# Mutating a nanobody against Daphnia CB1 cannabinoid receptor-interacting protein 1

The starting design was a 117-residue nanobody (VHH) that sat against CB1 cannabinoid receptor-interacting protein 1 from Daphnia, using all three CDR loops and part of its framework. Every structure and binding outcome described here was computed, not measured.

Target sequence: MGSFRLTLSLHKEPDNKPVFCKVDGQRFAQPRTVKFLADSKYRVDVNIRPAKTVRGIAVMEKSLEVTDNSSKLEDENASSYSAQFQLDNLQPSKKGQRESVSLHVKVNTFTTTLQIKIYKANSTQHCDWGTTVHSIEYECHTDQQNNSIKIVKDTFR

Starting nanobody: QVQLQESGGGLVQPGGSLRLSCAASGSISRIDEMGWYRQAPGKQREPVAISASTGHTNYAEPVKGRFTISRDNAQNKVYLQMNSLKPEDTAVYYCWLEDDDTNDISWGQGTQVTVSS

Modelled complex:
Amino acid sequence: MGSFRLTLSLHKEPDNKPVFCKVDGQRFAQPRTVKFLADSKYRVDVNIRPAKTVRGIAVMEKSLEVTDNSSKLEDENASSYSAQFQLDNLQPSKKGQRESVSLHVKVNTFTTTLQIKIYKANSTQHCDWGTTVHSIEYECHTDQQNNSIKIVKDTFR
Amino acid sequence: QVQLQESGGGLVQPGGSLRLSCAASGSISRIDEMGWYRQAPGKQREPVAISASTGHTNYAEPVKGRFTISRDNAQNKVYLQMNSLKPEDTAVYYCWLEDDDTNDISWGQGTQVTVSS
Repeated sequence: MGSFRLTLSLHKEPDNKPVFCKVDGQRFAQPRTVKFLADSKYRVDVNIRPAKTVRGIAVMEKSLEVTDNSSKLEDENASSYSAQFQLDNLQPSKKGQRESVSLHVKVNTFTTTLQIKIYKANSTQHCDWGTTVHSIEYECHTDQQNNSIKIVKDTFR
Repeated sequence: QVQLQESGGGLVQPGGSLRLSCAASGSISRIDEMGWYRQAPGKQREPVAISASTGHTNYAEPVKGRFTISRDNAQNKVYLQMNSLKPEDTAVYYCWLEDDDTNDISWGQGTQVTVSS
């Protein structure tokens, strides 16, 4: 049974600012809520150790163009990929609500769901500050019989 | 309509301390995050400290270890204890909150903190 660590980082383009989160505790399904600005472009970075080939990245079921950055790494036993996405046609989140965004990384079938809040396009000062999310680390186990991945722990950094 | 009123600003010597207070009043439904921003002359408004209703706190790097945020959820108040003040802490300090039920974000009018060298 293999194990690996998958680390996600999210940044808003073009200024390369990290995303921020709210600490909601037990009020919602997830204790932390990632903040997104409406009509903005984001980059997801995926780092995997030990190295694995990523065949695709999708956000909200939309397949993205993937860039393989693994040759830029000092550690030969790691891989790095990036992709850009935009939260097209999404309205700011409604009062007292949180929404979900699915993220799929095609190294077998890694799937995660982020709890999010979408801010109005002109609310940059509030969206782009708060608790910084440098990365989200996933400790993963592979089940080769089912070609599946089990996330055993996630940690916001 | 939520109104925020800061107090506790003033003139202090380097190394001194001040305690800022902020009281929220008006039509408050559910306060989630409260905190402090500051704006020095000629600079953009920058974050200082945030307190979530869960008790989680976050600080900007320049103030870590010197400033402490606290809040009184029953009275809808937030405080900023500022120790070991430096001239670079001179700014107008703004109280801020987010009402999660209305999605409204409210700002106070600010209180001046001056650290004279």

Residues are numbered sequentially along each chain, not by an antibody scheme. The binder's acidic Asp32, Glu98 and Asp100 formed salt bridges with a basic patch made of target Lys22, Arg27, Arg98 and Lys117. Binder Tyr37, Pro47 and Ile50 lay against target Trp129, while binder Trp96, Ile105 and Trp107 gathered around target His126. Each candidate was built on the best design so far, called the current lead.

1. The first candidate had lysine in place of Asp32, tyrosine in place of Glu33 and tryptophan in place of Thr102. Asp32 had paired with target Lys22, Arg27 and Arg98, Glu33 had rested on Lys22, and Thr102 had grazed target Lys95. This binder was predicted to stick worse than the starting design. It had no reliable pose, though a lysine facing the basic patch plausibly caused repulsion.

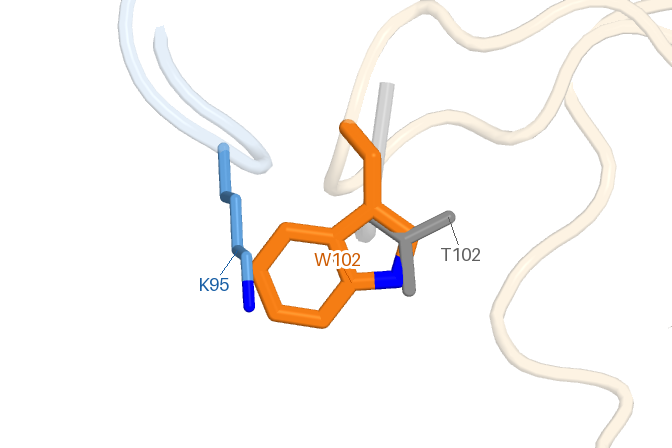
Tryptophan in place of Thr102 near target Lys95, overlaid on the earlier design's pose, with the old side chain gray, the new one orange and target residues blue. In every panel, a dashed line is a polar contact in that particular model; the text follows the consensus of the predictions, so the two can differ.

2. Next came leucine in place of Thr54, which had brushed target Val23, Asp24 and Gly25, and histidine in place of Ile105, which had leaned on target His126. Together the mutations loosened predicted binding. The complex could not be placed with confidence, so contacts offered no explanation.

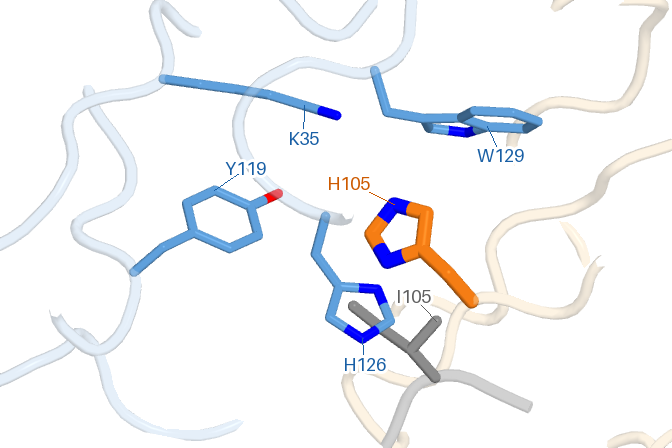
Histidine in place of Ile105, with target Lys35, Tyr119, His126 and Trp129.

3. Valine in place of Asn58 removed a CDR2 hydrogen bond to the backbone of target Gly130. This variant was modelled as a stronger binder and became the current lead. Val58 packed against Gly130, suggesting that a small nonpolar group suited this spot better than an amide, which must shed water to make its bond.

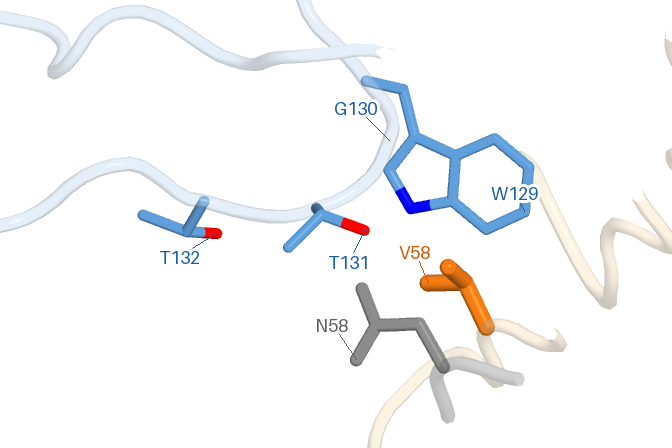
Valine in place of Asn58, with target Trp129, Gly130 and Thr131.

4. This candidate combined aspartate in place of Glu33, serine in place of Thr54 and tyrosine in place of Asp101. In the current lead, Glu33 had paired with target Lys22, Thr54 had bonded to the backbone of target Val23 and touched Asp24, and Asp101 had skimmed target Lys95 and Gly96. Predicted affinity climbed sharply, and all three mutations were carried forward. Asp33 and Ser54 kept the earlier contacts, while Tyr101 lay against Lys95 and made a backbone-to-backbone hydrogen bond with it. Binder Ser53 gained a hydrogen bond to target Arg27, and binder Val58 and Asp100 gained packing against target Trp129 and Gly96, respectively. The loops seemed to fit more closely, but this candidate alone could not apportion the credit.

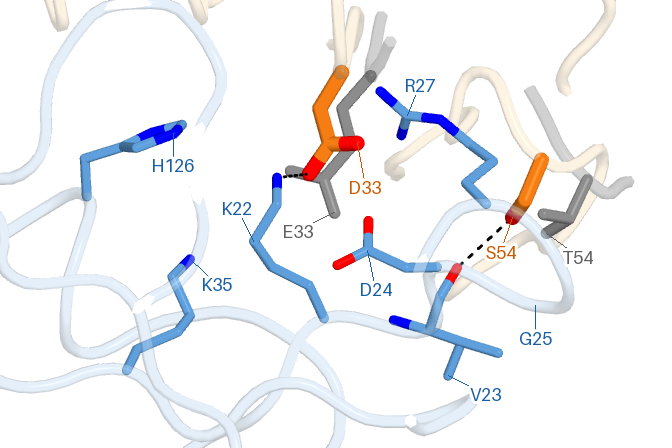
Serine in place of Thr54 and aspartate in place of Glu33, with target Lys22, Val23, Asp24 and Arg27.

5. Histidine in place of Tyr59 accompanied serine in place of Asp100. Tyr59 had scarcely reached target Trp129, whereas Asp100 in CDR3 had bridged target Arg27, Arg98 and Lys117 and held Gly96 through its backbone. Computed binding went down steeply. No dependable pose emerged, but removing a carboxylate with three basic partners was the likelier cause.

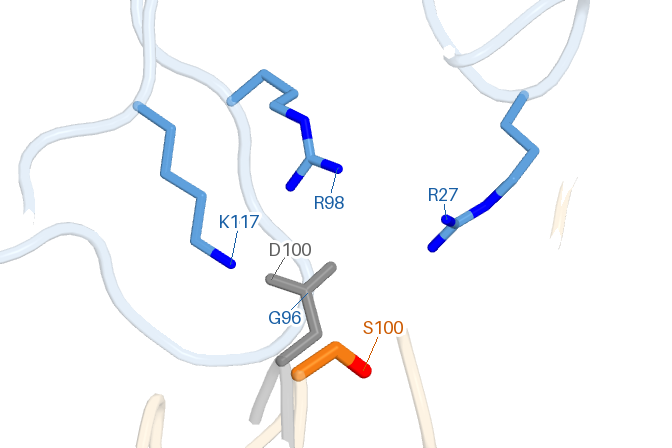
Serine in place of Asp100, with target Arg27, Gly96, Arg98 and Lys117.

6. The mutations here were glutamate in place of Ser54 and aspartate in place of Asn103. Both old side chains had hydrogen-bonded to the target's backbone, Ser54 at Val23 and Asn103 at Ser93 and Ile118. Modelling suggested that the pair greatly hindered recognition, and it gave no trustworthy pose. Carboxylates cannot donate hydrogen bonds as hydroxyls and amides do, and target Asp24 may also have repelled Glu54.

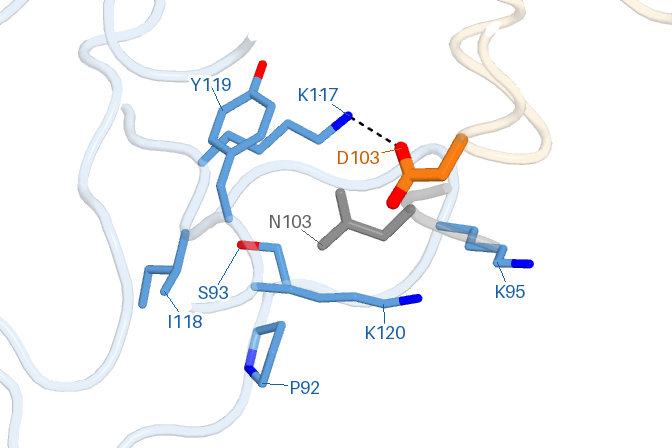
Aspartate in place of Asn103, with target Ser93, Lys117 and Ile118.

7. This candidate carried tyrosine in place of Arg30, glutamate in place of Asp104 and proline in place of Ile105. Arg30 had lightly touched target Lys95 and Gly96, Asp104 had paired with target Lys120, and Ile105 had rested on target His126. The binder bearing all three was expected to stick far worse than the current lead. Tyr30 met target Arg27, and the other two kept their partners. Despite some gains elsewhere in CDR3, binder Tyr37 and Arg45 each lost a contact with target Gln125, and binder Ser53 lost its bond to Arg27. Proline's rigid backbone may have shifted how the framework sat.

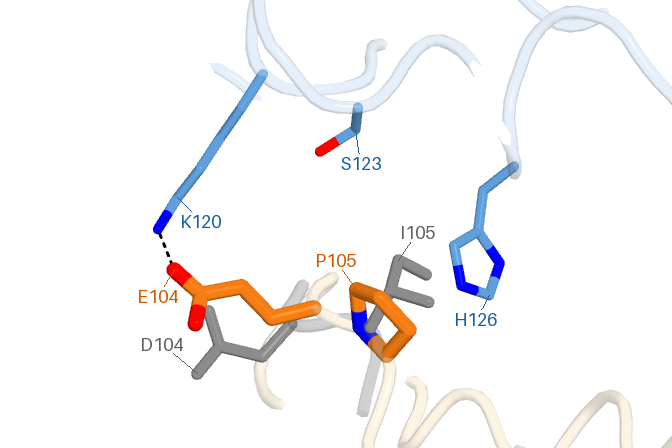
Glutamate in place of Asp104 and proline in place of Ile105, with target Lys120, Ser123 and His126.

8. Glutamate in place of Asp104 and proline in place of Ile105 appeared again, now with leucine in place of Trp96. Asp104 had bridged to target Lys120, and the other two had flanked target His126. Engineered into the current lead, these mutations greatly loosened predicted binding. There was no credible pose to inspect, but suspicion fell on the two mutations shared with candidate 7.

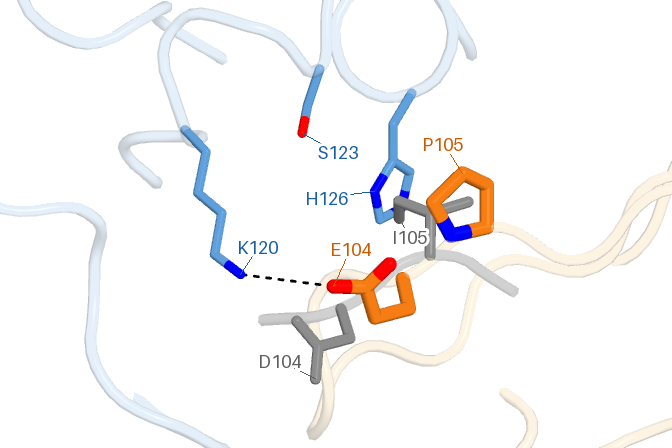
Target Lys120, Ser123 and His126 beside glutamate in place of Asp104 and proline in place of Ile105.

9. Three aromatic residues went in: tyrosine in place of Ala52, tryptophan in place of Ser53 and tyrosine in place of Asn103. Ala52 had just reached target Val23, Ser53 had bonded to target Arg27, and Asn103 to the backbone of target Ser93 and Ile118. The variant was a weaker binder in the prediction. Tyr52 bonded to target Cys21 and Thr131, Trp53 lay on Arg27, and Tyr103 bonded to the target backbone from Pro92 to Lys94. However, binder Tyr37 and Tyr101 lost their hydrogen bonds to target Gln125 and Lys95, respectively. The bulky rings may have made local contacts at the expense of the wider fit.

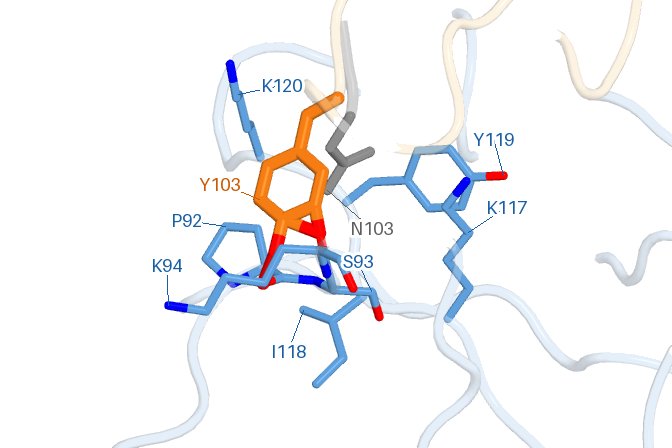
Tyrosine in place of Asn103, with target Pro92, Ser93, Lys94 and Lys120.

10. Tyrosine in place of Arg30, the CDR1 residue at the fringe of target Lys95 and Gly96, was then tried alone. Predicted affinity slipped. Tyr30 settled on target Arg27, while binder Ser53 lost its bond to that arginine, Asp100 its packing on Gly96, and Tyr101 its backbone bond to Lys95. The ring apparently disturbed neighbouring loops. The loss was smaller than in candidate 7, implying that the mutations at 104 and 105 had together added harm there.

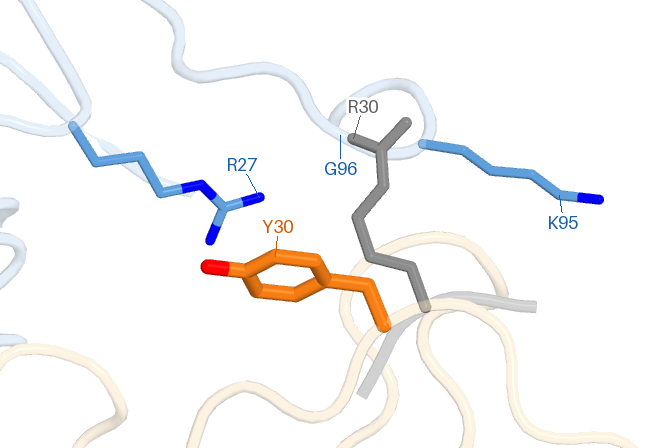
Tyrosine in place of Arg30, with target Arg27, Lys95 and Gly96.

11. Glutamate in place of Asp33 restored the original, longer acid at a position paired with target Lys22. Modelled binding went down by a wide margin. The salt bridge survived, but binder Asp100, Thr102 and Asn103 lost contacts with target Gly96, Lys120 and Ile118, respectively, and binder Arg30 came near the like-charged target Arg27. In this setting, one extra methylene seemed enough to unsettle CDR3.

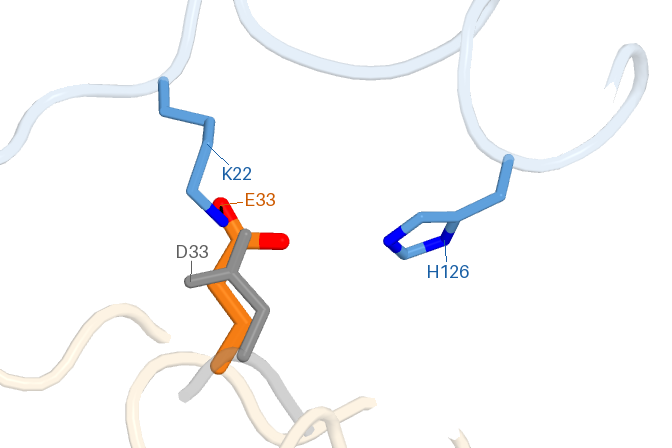
Glutamate in place of Asp33, with target Lys22 and His126.

12. CDR2 received aspartate in place of Ser54 and lysine in place of His56. Ser54 had contacted target Val23 and Asp24, while His56 had lain on Val23 and bonded to target Thr131. The model suggested much poorer recognition and left the pose unresolved. As in candidate 6, an acid beside target Asp24 was a plausible liability, though neither candidate isolated it.

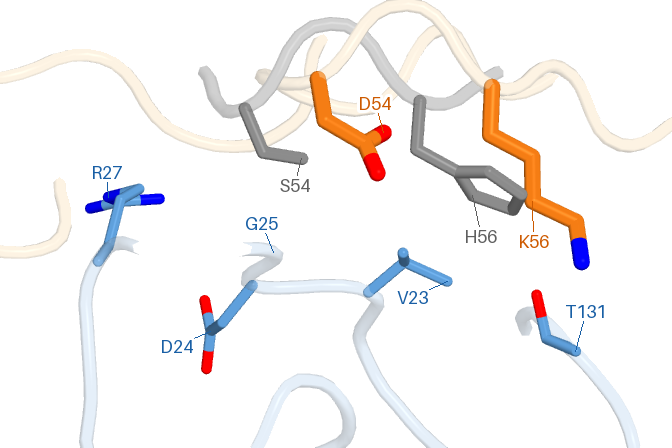
Aspartate in place of Ser54 and lysine in place of His56, with target Val23, Asp24 and Thr131.

13. CDR3 received tyrosine in place of Glu98 and phenylalanine in place of Asn103. Glu98 had bridged target Lys22 and Lys117 and hydrogen-bonded to Tyr119 and His126, and Asn103 had held the target backbone at Ser93 and Ile118. This binder was predicted to stick far less well than the current lead. No convincing pose was found, but neither ring could be expected to replace that charged and polar network.

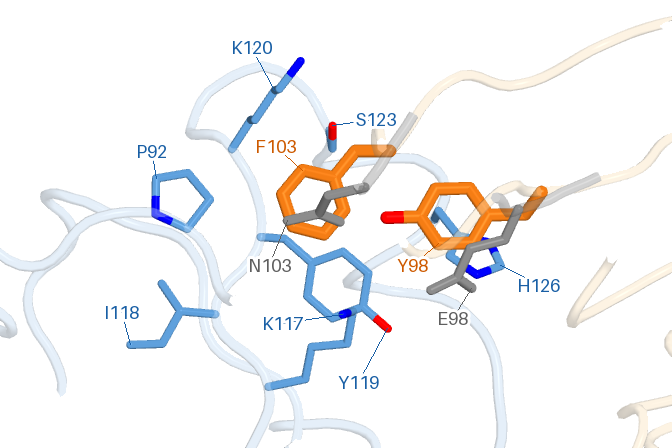
Phenylalanine in place of Asn103 and tyrosine in place of Glu98, with target Lys117, Ile118, Tyr119 and His126.

14. Glutamate in place of Asp33 was combined with leucine in place of Trp96. The old residues had paired with target Lys22 and pressed against target His126, respectively. These mutations tightened predicted binding, and the candidate became the current lead. Glu33 now bridged both Lys22 and target Lys35 and hydrogen-bonded to His126, which Leu96 still touched. Only the leucine distinguished this binder from candidate 11, so the smaller residue probably gave glutamate room to reach new partners.

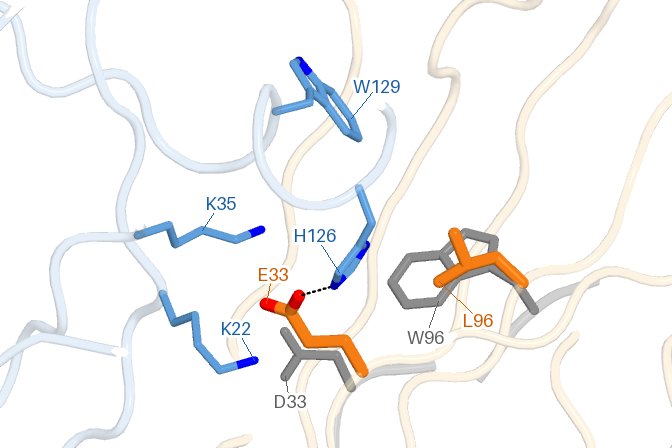
Glutamate in place of Asp33 and leucine in place of Trp96, with target Lys22, Lys35, His126 and Trp129.

15. This candidate had glutamate in place of Arg30, tyrosine in place of His56 and tryptophan in place of Thr102. In the current lead, Arg30 had bonded to the backbone of target Lys95, His56 had contacted target Val23 and Thr131, and the backbone of Thr102 had bonded to target Lys120. The variant was computed to be a weaker binder. Glu30 paired with target Arg27 and the other two kept their contacts, but binder Glu33 lost both salt bridges and binder Arg45 its bond to target Gln125. The new charge pair apparently did not repay those losses.

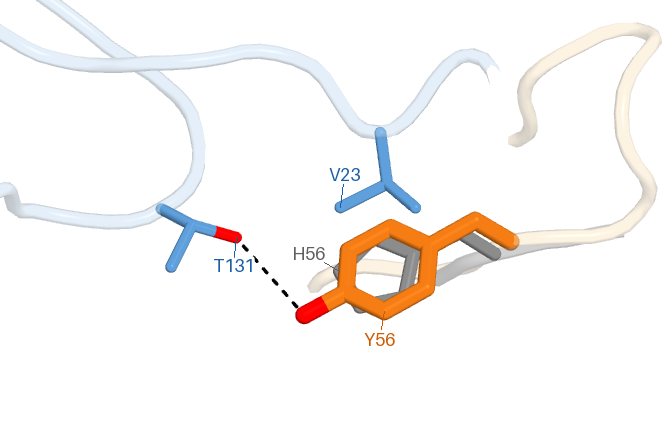
Tyrosine in place of His56, with target Val23 and Thr131.

16. Glycine in place of Ser53 removed the CDR2 hydroxyl that had bonded to target Arg27. Predicted affinity was roughly preserved, and the current lead kept its serine. Gly53 hardly reached Arg27, and binder Glu33 lost its salt bridge to target Lys22, suggesting that neither interaction was essential here.

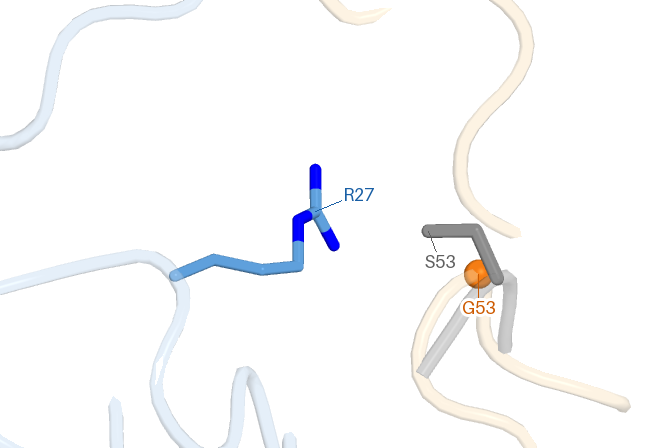
Glycine in place of Ser53, with target Arg27.

The best design overall was candidate 14, which had a confidently modelled interface and was predicted to bind far better than the start. It carried serine in place of Thr54, valine in place of Asn58, leucine in place of Trp96 and tyrosine in place of Asp101, with position 33 back at its original glutamate.

Final nanobody: QVQLQESGGGLVQPGGSLRLSCAASGSISRIDEMGWYRQAPGKQREPVAISASSGHTVYAEPVKGRFTISRDNAQNKVYLQMNSLKPEDTAVYYCLLEDDYTNDISWGQGTQVTVSS

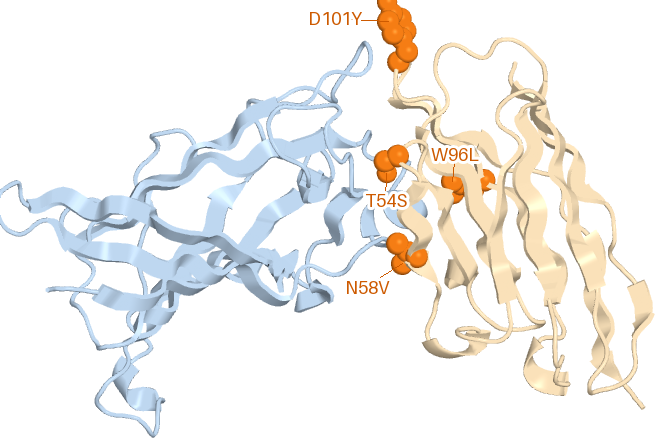
The whole final complex, with the target pale blue, the binder pale orange and side chains that differ from the start as orange spheres.

The predictions favored acids at binder positions 32, 33, 98 and 100, facing the target's lysines and arginines, with Asp104 beside target Lys120. Side-chain size had to suit the neighbours: Asp33 was preferred alongside Trp96, but Glu33 with Leu96 did better still. Around target His126 and Trp129, the favored design used nonpolar or aromatic residues, namely Tyr37, Pro47, Ile50, Val58, Leu96 and Ile105. It met exposed target backbone with small hydrogen-bond donors at 54 and 103, and laid Tyr101 along target Lys95.

The predictions disfavored tyrosine at binder position 30, and Glu33 combined with Trp96. On the weaker evidence of grouped mutations, they also argued against removing the central acids, placing an acid at 54, crowding 52, 53 and 103 with rings, or putting proline or histidine at 105. New contacts tended to help predicted binding only when the rest of the interface stayed in place.